# Antibody substitutions against UPF0225 protein SCATT_50070

A histidine on a strand, flanked in sequence by an arginine and a glutamate, marked the site on the bacterial UPF0225 protein SCATT_50070. Nearby loops and helices supplied a mixture of charged and nonpolar surfaces. The binder was an antibody Fv, numbered here sequentially along each chain. All structures were computed, and each change in binding was a model's judgment of the interface, not a measurement.

Target sequence: MGKRTSRPRPSRPAAAPAPASCPCGSGAGYPGCCGRLHSGAARAATAEELMRSRFSAFAVGDEAYLLRSWHPDTRPPAVEPAPGVRWTRLEILGTTGGSAFHTEGTVEFRAEYTERGRRGEMRENSRFSRHEGAWVYVDGVVEG

Starting design: VH: QVQLQESGPGLVKPSQTLSLTCSFSGFSFSTSDLRVGWIRQPSGKGLEWLAYINYKDKKKYNPSLKSRLTISKDTSKNQVSLKITSVTAADTAVYFCARHFDYHLLYWGQGTLVTVSS VL: DIQMTQSTSSLSASVGDRVTITCRASQRIVEFLAWYQQKPGKAVKLLIYYASILQSGVPSRFSGSGSGTDYTLTISSLQQEDFATYFCQQGLTNPLTFGQGTKLEIK

Computed backbone of the complex, before any changes:
Amino acid sequence: MGKRTSRPRPSRPAAAPAPASCPCGSGAGYPGCCGRLHSGAARAATAEELMRSRFSAFAVGDEAYLLRSWHPDTRPPAVEPAPGVRWTRLEILGTTGGSAFHTEGTVEFRAEYTERGRRGEMRENSRFSRHEGAWVYVDGVVEG
Amino acid sequence: QVQLQESGPGLVKPSQTLSLTCSFSGFSFSTSDLRVGWIRQPSGKGLEWLAYINYKDKKKYNPSLKSRLTISKDTSKNQVSLKITSVTAADTAVYFCARHFDYHLLYWGQGTLVTVSS
Amino acid sequence: DIQMTQSTSSLSASVGDRVTITCRASQRIVEFLAWYQQKPGKAVKLLIYYASILQSGVPSRFSGSGSGTDYTLTISSLQQEDFATYFCQQGLTNPLTFGQGTKLEIK
């Protein structure tokens, strides 16, 4: 999920409570799943893990994580959530590269959301690369 | 082991061009995202970021000084240079080079003092 | 330009004290904040980046916190080698900008 496909969302309230289960859909609790990455206790080992962590960051409103996990050359000055949007489900559709042994990769995904109570979805094929050893989001192509 | 070392003229007369060189080791301009740049500190004052250059010659300058600054690199020598034209006493400072990492300054040189005086 | 303010220019403390140094940005910087330690005759050292992440090799007595415009560096039990000048720096927008520094002195 990146700059091209998002219009700014309304800011989530500061200090929104951390969710009990991880929004990425792993079935694990948030603190032991994407919360590890959001706190800086760990770094994503693969492009797919980074994508899952970025979806979770959109869901919990962690703008700081979204910006720091973004390639500096493509990073926007801010990431604001779309008005009334709540991200609800992530489905990984496919990947290329992006393993612990690669320096580039792609992740194609479908993300589900509600917007003012109405269900919606988006699909993107996101590019990722290593930047000084860490996986970062570069950009993406929104698919219909 | 990462090291950066600044060299400069020590003393420069007003209106002249100040030239600085940063020589570094323990890393090189490779194909990935490495940036080296310059910060200065006038005596007893705060730090002022000046510029950086990356491995593909992408350059960023502090807008307040952009018209007087030129940053360049010599990849074969592992060197980055900064020129400041039309210097005045306000340009007297300790000049540091630093390896930039994302938005923070991971490794710094020891600094070199440059005095602008007639 | 984003202005960074360290309202305290000098702070006196004793070995073993808990010390807090503050930094305020003129606008939101989304935790794009770093802390540096400067000692005479030594290279400047990065301590904290992304407001709260400890740089490799920095002692765990250092920690950072904050969000929005207000950030702090904390030293939980001050050691003799911690007497230095501390600077904050924002990295959300160019130009990168620094606080004026807080000098930590022996009481």

Initially, the heavy chain met the target's His131, Glu132, Asp73 and Arg75, while the light chain covered the helix from Glu63 to Arg68 and reached Gly40 and Arg75. Each mutant was compared with its parent, the best design up to that point.

## Methionine in place of heavy-chain Phe29

Methionine in place of heavy-chain Phe29 came out far ahead in the prediction and was carried forward. Neither side chain at this CDR-H1 position held a steady target contact. Elsewhere, heavy-chain Arg99 gained a salt bridge to target Glu132, and light-chain Ile53 lost its contact with target Gly40. The benefit may have come indirectly, through a shift in the loops.

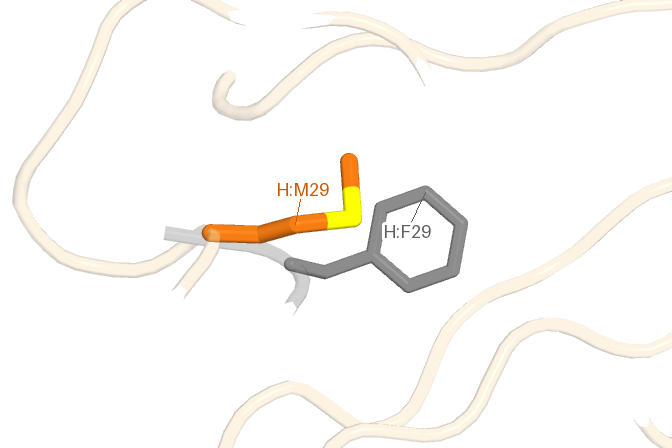
Heavy-chain Phe29 (gray) and its methionine replacement (orange), with no target residue (otherwise blue) near enough to draw. In every panel, a dashed line is a polar contact in that particular model; the description keeps to bonds found in a majority of the models.

## Tyrosine in place of heavy-chain Arg99

With tyrosine in place of heavy-chain Arg99, the mutant was a far poorer predicted binder. The CDR-H3 arginine had paired with target Glu132, whose charge tyrosine could not balance. The mutant could not be placed reliably on the target, leaving its contacts unknown.

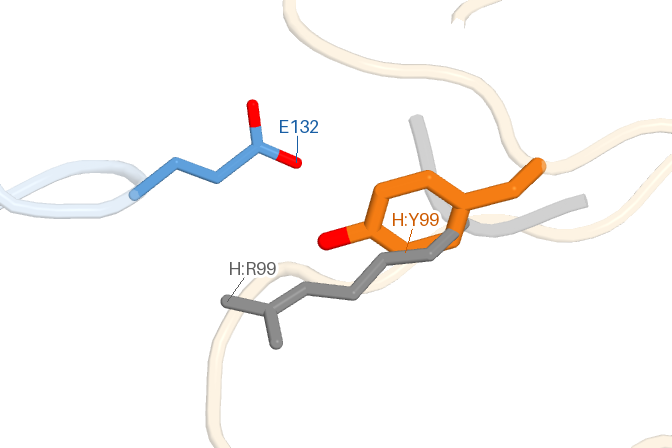
Tyrosine in place of heavy-chain Arg99, with target Glu132.

## Serine in place of heavy-chain Asp33

Serine in place of heavy-chain Asp33 was predicted to weaken binding greatly. In CDR-H1, the aspartate had hydrogen-bonded to target His71 and His131, rested against His131, and shared a backbone hydrogen bond with Glu132. Serine kept only the His131 hydrogen bond, suggesting that a short hydroxyl could not span both histidines as the carboxylate had.

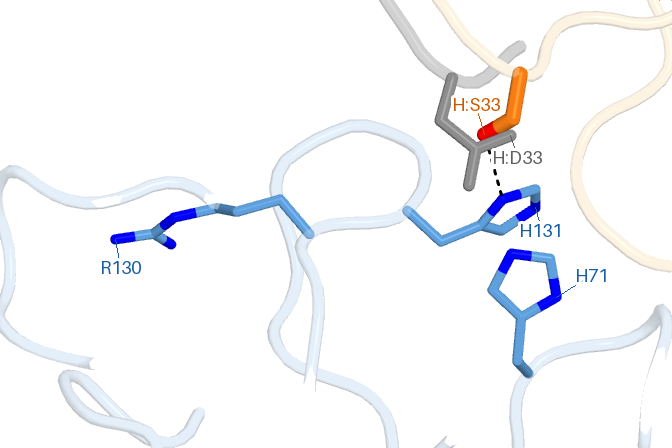
Serine in place of heavy-chain Asp33, with target His71, Arg130 and His131.

## Glutamate in place of light-chain Tyr50

Glutamate in place of light-chain Tyr50 came out far behind in the prediction. The CDR-L2 ring had lain against target Arg68, which glutamate only grazed despite its opposite charge. Also lost were heavy-chain Asp33's backbone bond to target Glu132, heavy-chain Lys58's salt bridge to target Asp73, and light-chain Glu31's contact with target Ala64. Arg68 seemed better served by a broad aromatic surface.

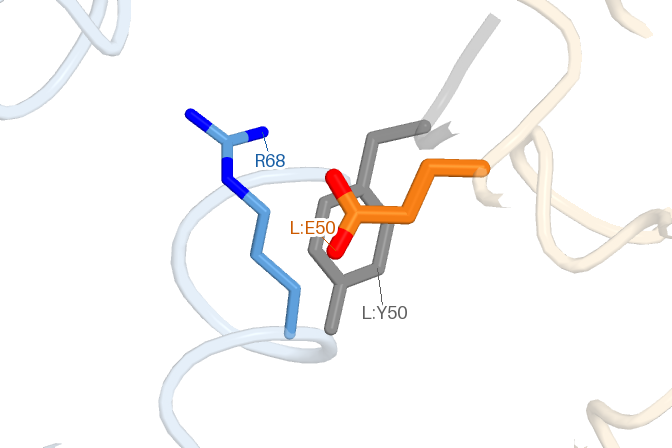
Glutamate in place of light-chain Tyr50, with target Arg68.

## Arginine in place of heavy-chain Lys58

Arginine in place of heavy-chain Lys58 was predicted to destabilize the complex. The CDR-H2 salt bridge to target Asp73 survived, but lysine's close packing against that residue did not, and heavy-chain Asp33 lost its backbone bond to target Glu132. The bulkier charged group probably fitted less well.

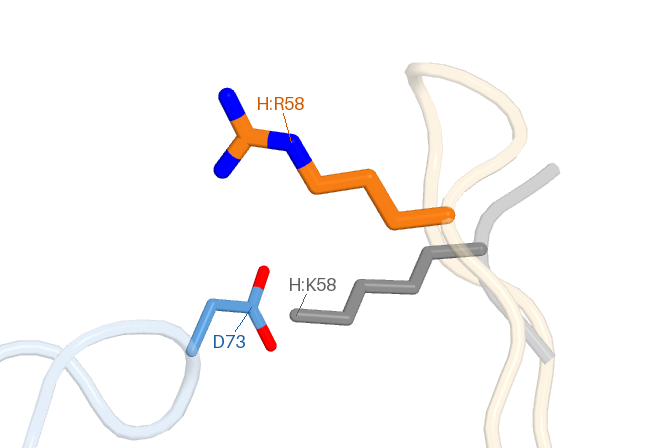
Arginine in place of heavy-chain Lys58, with target Asp73.

## Lysine in place of heavy-chain Leu106

Lysine in place of heavy-chain Leu106 gave a better predicted binder, which became the parent. This CDR-H3 position had no consistent target contact before or after, so the contacts did not explain the gain.

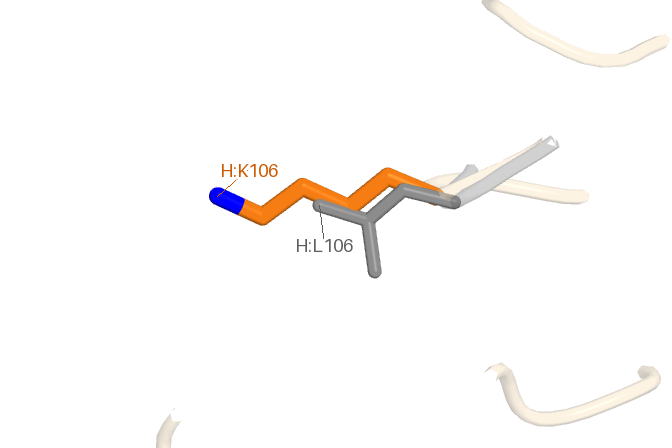
Lysine in place of heavy-chain Leu106, with no target residue near enough to draw.

## Isoleucine in place of light-chain Arg28

Predicted binding weakened sharply with isoleucine in place of light-chain Arg28. The CDR-L1 arginine had formed a salt bridge with target Glu63, whereas isoleucine found no steady partner. Losing that charge pair was the likely cause.

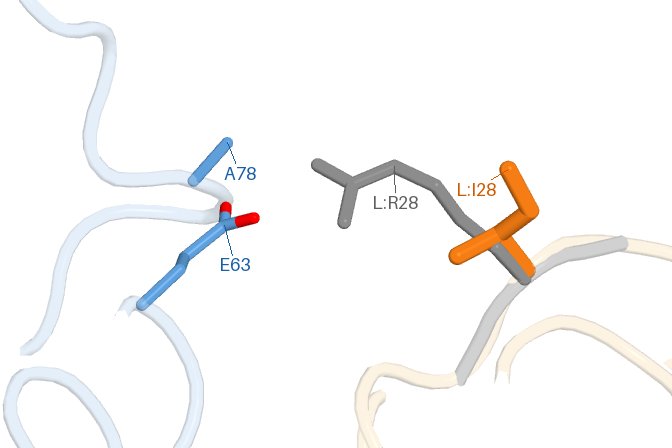
Isoleucine in place of light-chain Arg28, with target Glu63 and Ala78.

## Tyrosine in place of heavy-chain Phe101

Tyrosine in place of heavy-chain Phe101 came out about level in the prediction, and the parent was retained. Both rings rested against target Glu132 from CDR-H3, and the added hydroxyl apparently contributed little.

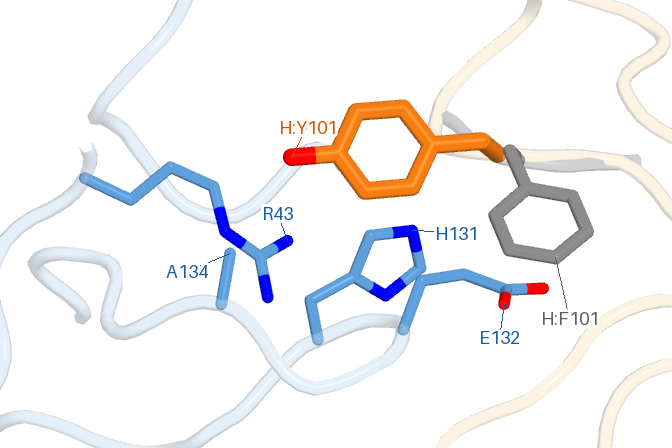
Tyrosine in place of heavy-chain Phe101, with target Arg43, His131, Glu132 and Ala134.

## Threonine in place of heavy-chain Arg35

Threonine in place of heavy-chain Arg35 left predicted binding essentially unchanged and was not adopted. The CDR-H1 arginine had touched target Pro72 and His131 and formed a salt bridge with Asp73; threonine did none of this. Heavy-chain Asp33 and Asp102 also lost hydrogen bonds to target His71 and His131, respectively, and heavy-chain Lys58 lost its packing against target Asp73. The contacts did not explain why these losses were tolerated.

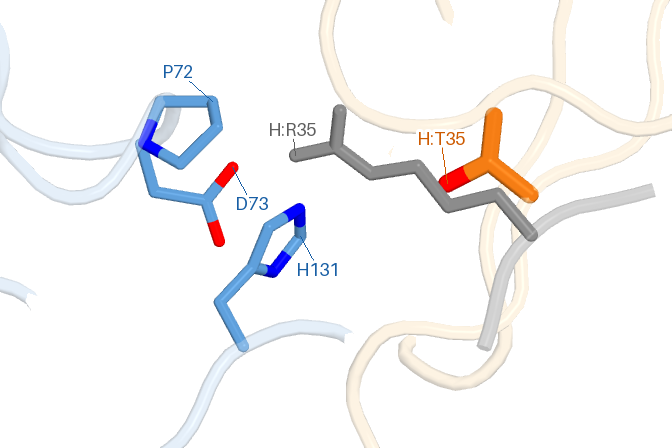
Threonine in place of heavy-chain Arg35, with target Pro72, Asp73 and His131.

## Glutamine in place of light-chain Phe32

The mutant with glutamine in place of light-chain Phe32 was a poorer predicted binder. The CDR-L1 ring had nestled against target Leu67, Arg68 and Arg75, while glutamine merely brushed these and Ala64. A flexible amide presumably matched the leucine and the arginines' hydrocarbon stems less well.

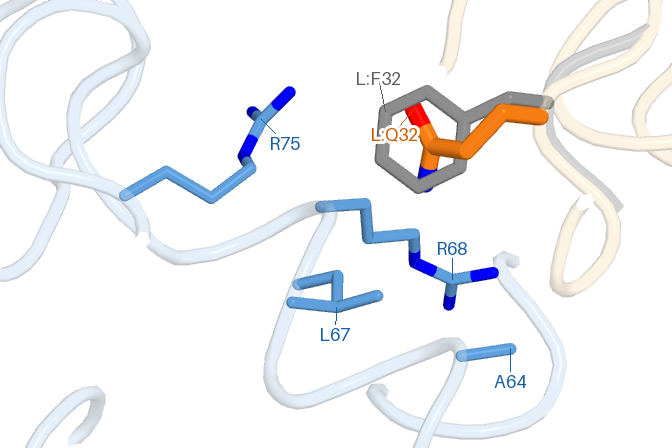
Glutamine in place of light-chain Phe32, with target Ala64, Leu67, Arg68 and Arg75.

## Alanine in place of heavy-chain Asp33

Alanine in place of heavy-chain Asp33 was predicted to destabilize the complex severely. It gave up the hydrogen bonds to target His71 and His131 and only skimmed Arg130, His131 and Glu132. Target His131 also lost its packing with heavy-chain Arg35 and its backbone hydrogen bond with heavy-chain Asp102. As with serine, the missing carboxylate seemed responsible.

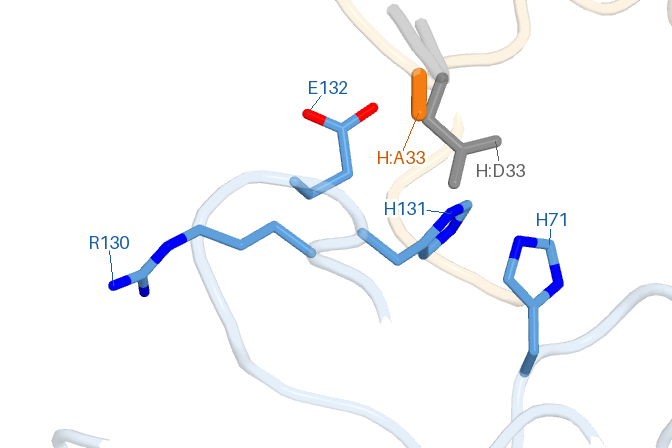
Alanine in place of heavy-chain Asp33, with target His71, Arg130, His131 and Glu132.

## Serine in place of heavy-chain Arg99

Serine in place of heavy-chain Arg99 came out behind in the prediction. Nothing replaced the salt bridge to target Glu132. Heavy-chain Arg35 also stopped packing against target Pro72 and His131, and heavy-chain Asp102 lost its backbone bond to that histidine. Together with the tyrosine mutant, this suggested a preference for positive charge here.

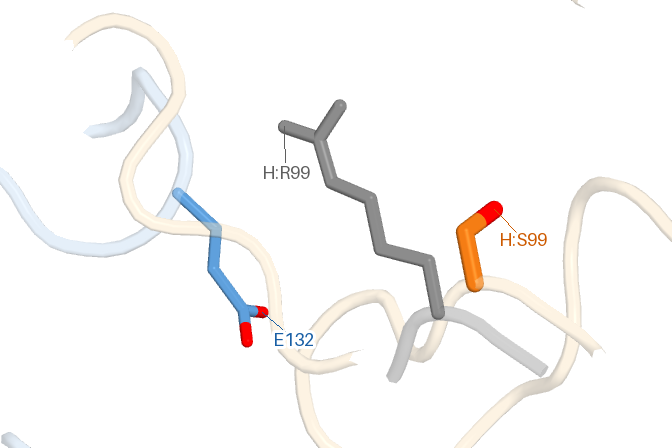
Serine in place of heavy-chain Arg99, with target Glu132.

## Tyrosine in place of light-chain Phe32

Tyrosine in place of light-chain Phe32 made a much poorer predicted binder. Phenylalanine had fitted against target Leu67, Arg68 and Arg75, but the mutant yielded no dependable bound arrangement. Given the glutamine result, a polar group may have been unwelcome here, though no contacts could confirm it.

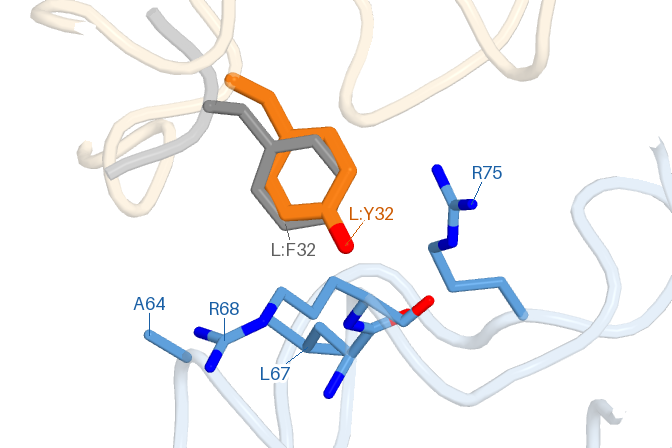
Tyrosine in place of light-chain Phe32, with target Ala64, Leu67, Arg68 and Arg75.

## Aspartate in place of light-chain Leu92

Aspartate in place of light-chain Leu92 was predicted to weaken binding greatly. The CDR-L3 leucine had made glancing contact with target Leu67 and Pro77. Aspartate held no steady contact, and heavy-chain Arg35 lost its packing against target His131. These small losses hardly explained the size of the effect; placing a charge beside nonpolar residues may have added a cost.

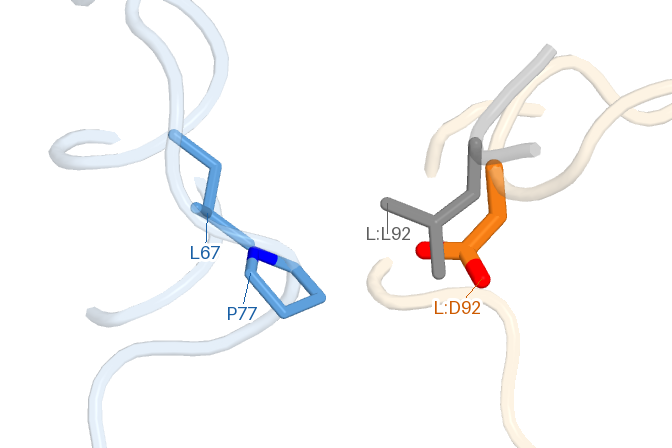
Aspartate in place of light-chain Leu92, with target Leu67 and Pro77.

## Glycine in place of heavy-chain Asp33

With glycine in place of heavy-chain Asp33, the mutant fell behind in the prediction. Hydrogen bonds to both target histidines gave way to faint contact with His131 and Glu132. Heavy-chain Arg35 lost its packing against target Pro72 and His131, as did heavy-chain Lys58 against target Asp73. The carboxylate again appeared important, though the contacts left unclear why glycine cost less than serine or alanine.

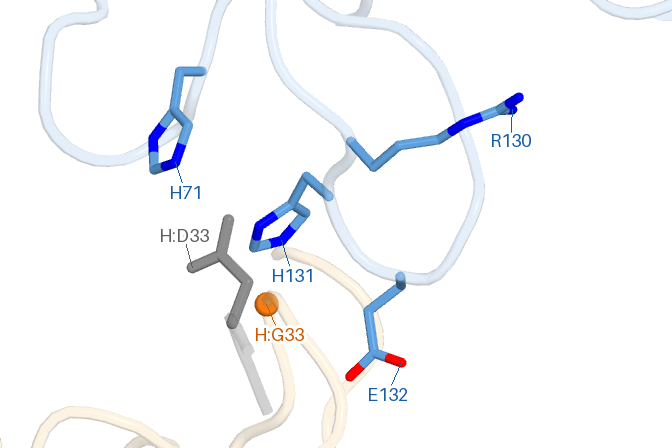
Glycine in place of heavy-chain Asp33, with target His71, Arg130, His131 and Glu132.

## Phenylalanine in place of light-chain Ile53

Phenylalanine in place of light-chain Ile53 was predicted to strengthen binding and was kept. In the parent, this CDR-L2 isoleucine was again touching target Gly40. Phenylalanine retained that contact and added target Ser39 and Arg68, so the gain plausibly came from the larger ring covering more surface.

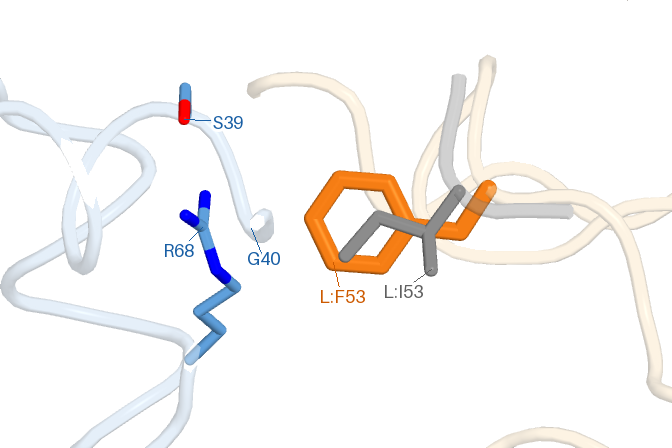
Phenylalanine in place of light-chain Ile53, with target Ser39, Gly40 and Arg68.

## The resulting design

The best design combined heavy-chain Met29 and Lys106 with light-chain Phe53. It came out far ahead of the start in the prediction, with a confidently modelled interface.

Final design: VH: QVQLQESGPGLVKPSQTLSLTCSFSGFSMSTSDLRVGWIRQPSGKGLEWLAYINYKDKKKYNPSLKSRLTISKDTSKNQVSLKITSVTAADTAVYFCARHFDYHLKYWGQGTLVTVSS VL: DIQMTQSTSSLSASVGDRVTITCRASQRIVEFLAWYQQKPGKAVKLLIYYASFLQSGVPSRFSGSGSGTDYTLTISSLQQEDFATYFCQQGLTNPLTFGQGTKLEIK

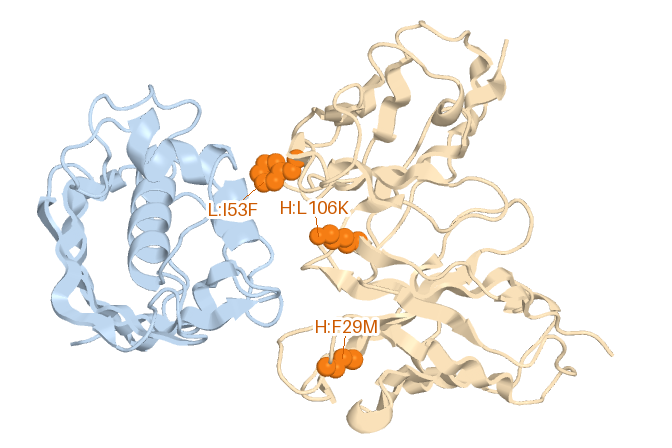
The final complex, with the target pale blue, the binder pale orange and the substituted side chains as orange spheres.

## What the target favored

On the heavy chain, the predictions favored specific polar partners: Asp33 for target His71 and His131, Arg99 for target Glu132, and lysine over arginine at position 58 for target Asp73. Heavy-chain position 101 accepted either ring tried, and position 35 tolerated threonine. Heavy-chain Met29 and Lys106 helped without steady target contacts.

On the light chain, they favored aromatic rings around target Arg68, supplied by Phe32, Tyr50 and Phe53, along with a positive Arg28 opposite target Glu63. They argued against shrinking heavy-chain Asp33, removing the charge of heavy-chain Arg99 or light-chain Arg28, adding polarity at light-chain position 32, and placing acids at light-chain positions 50 or 92.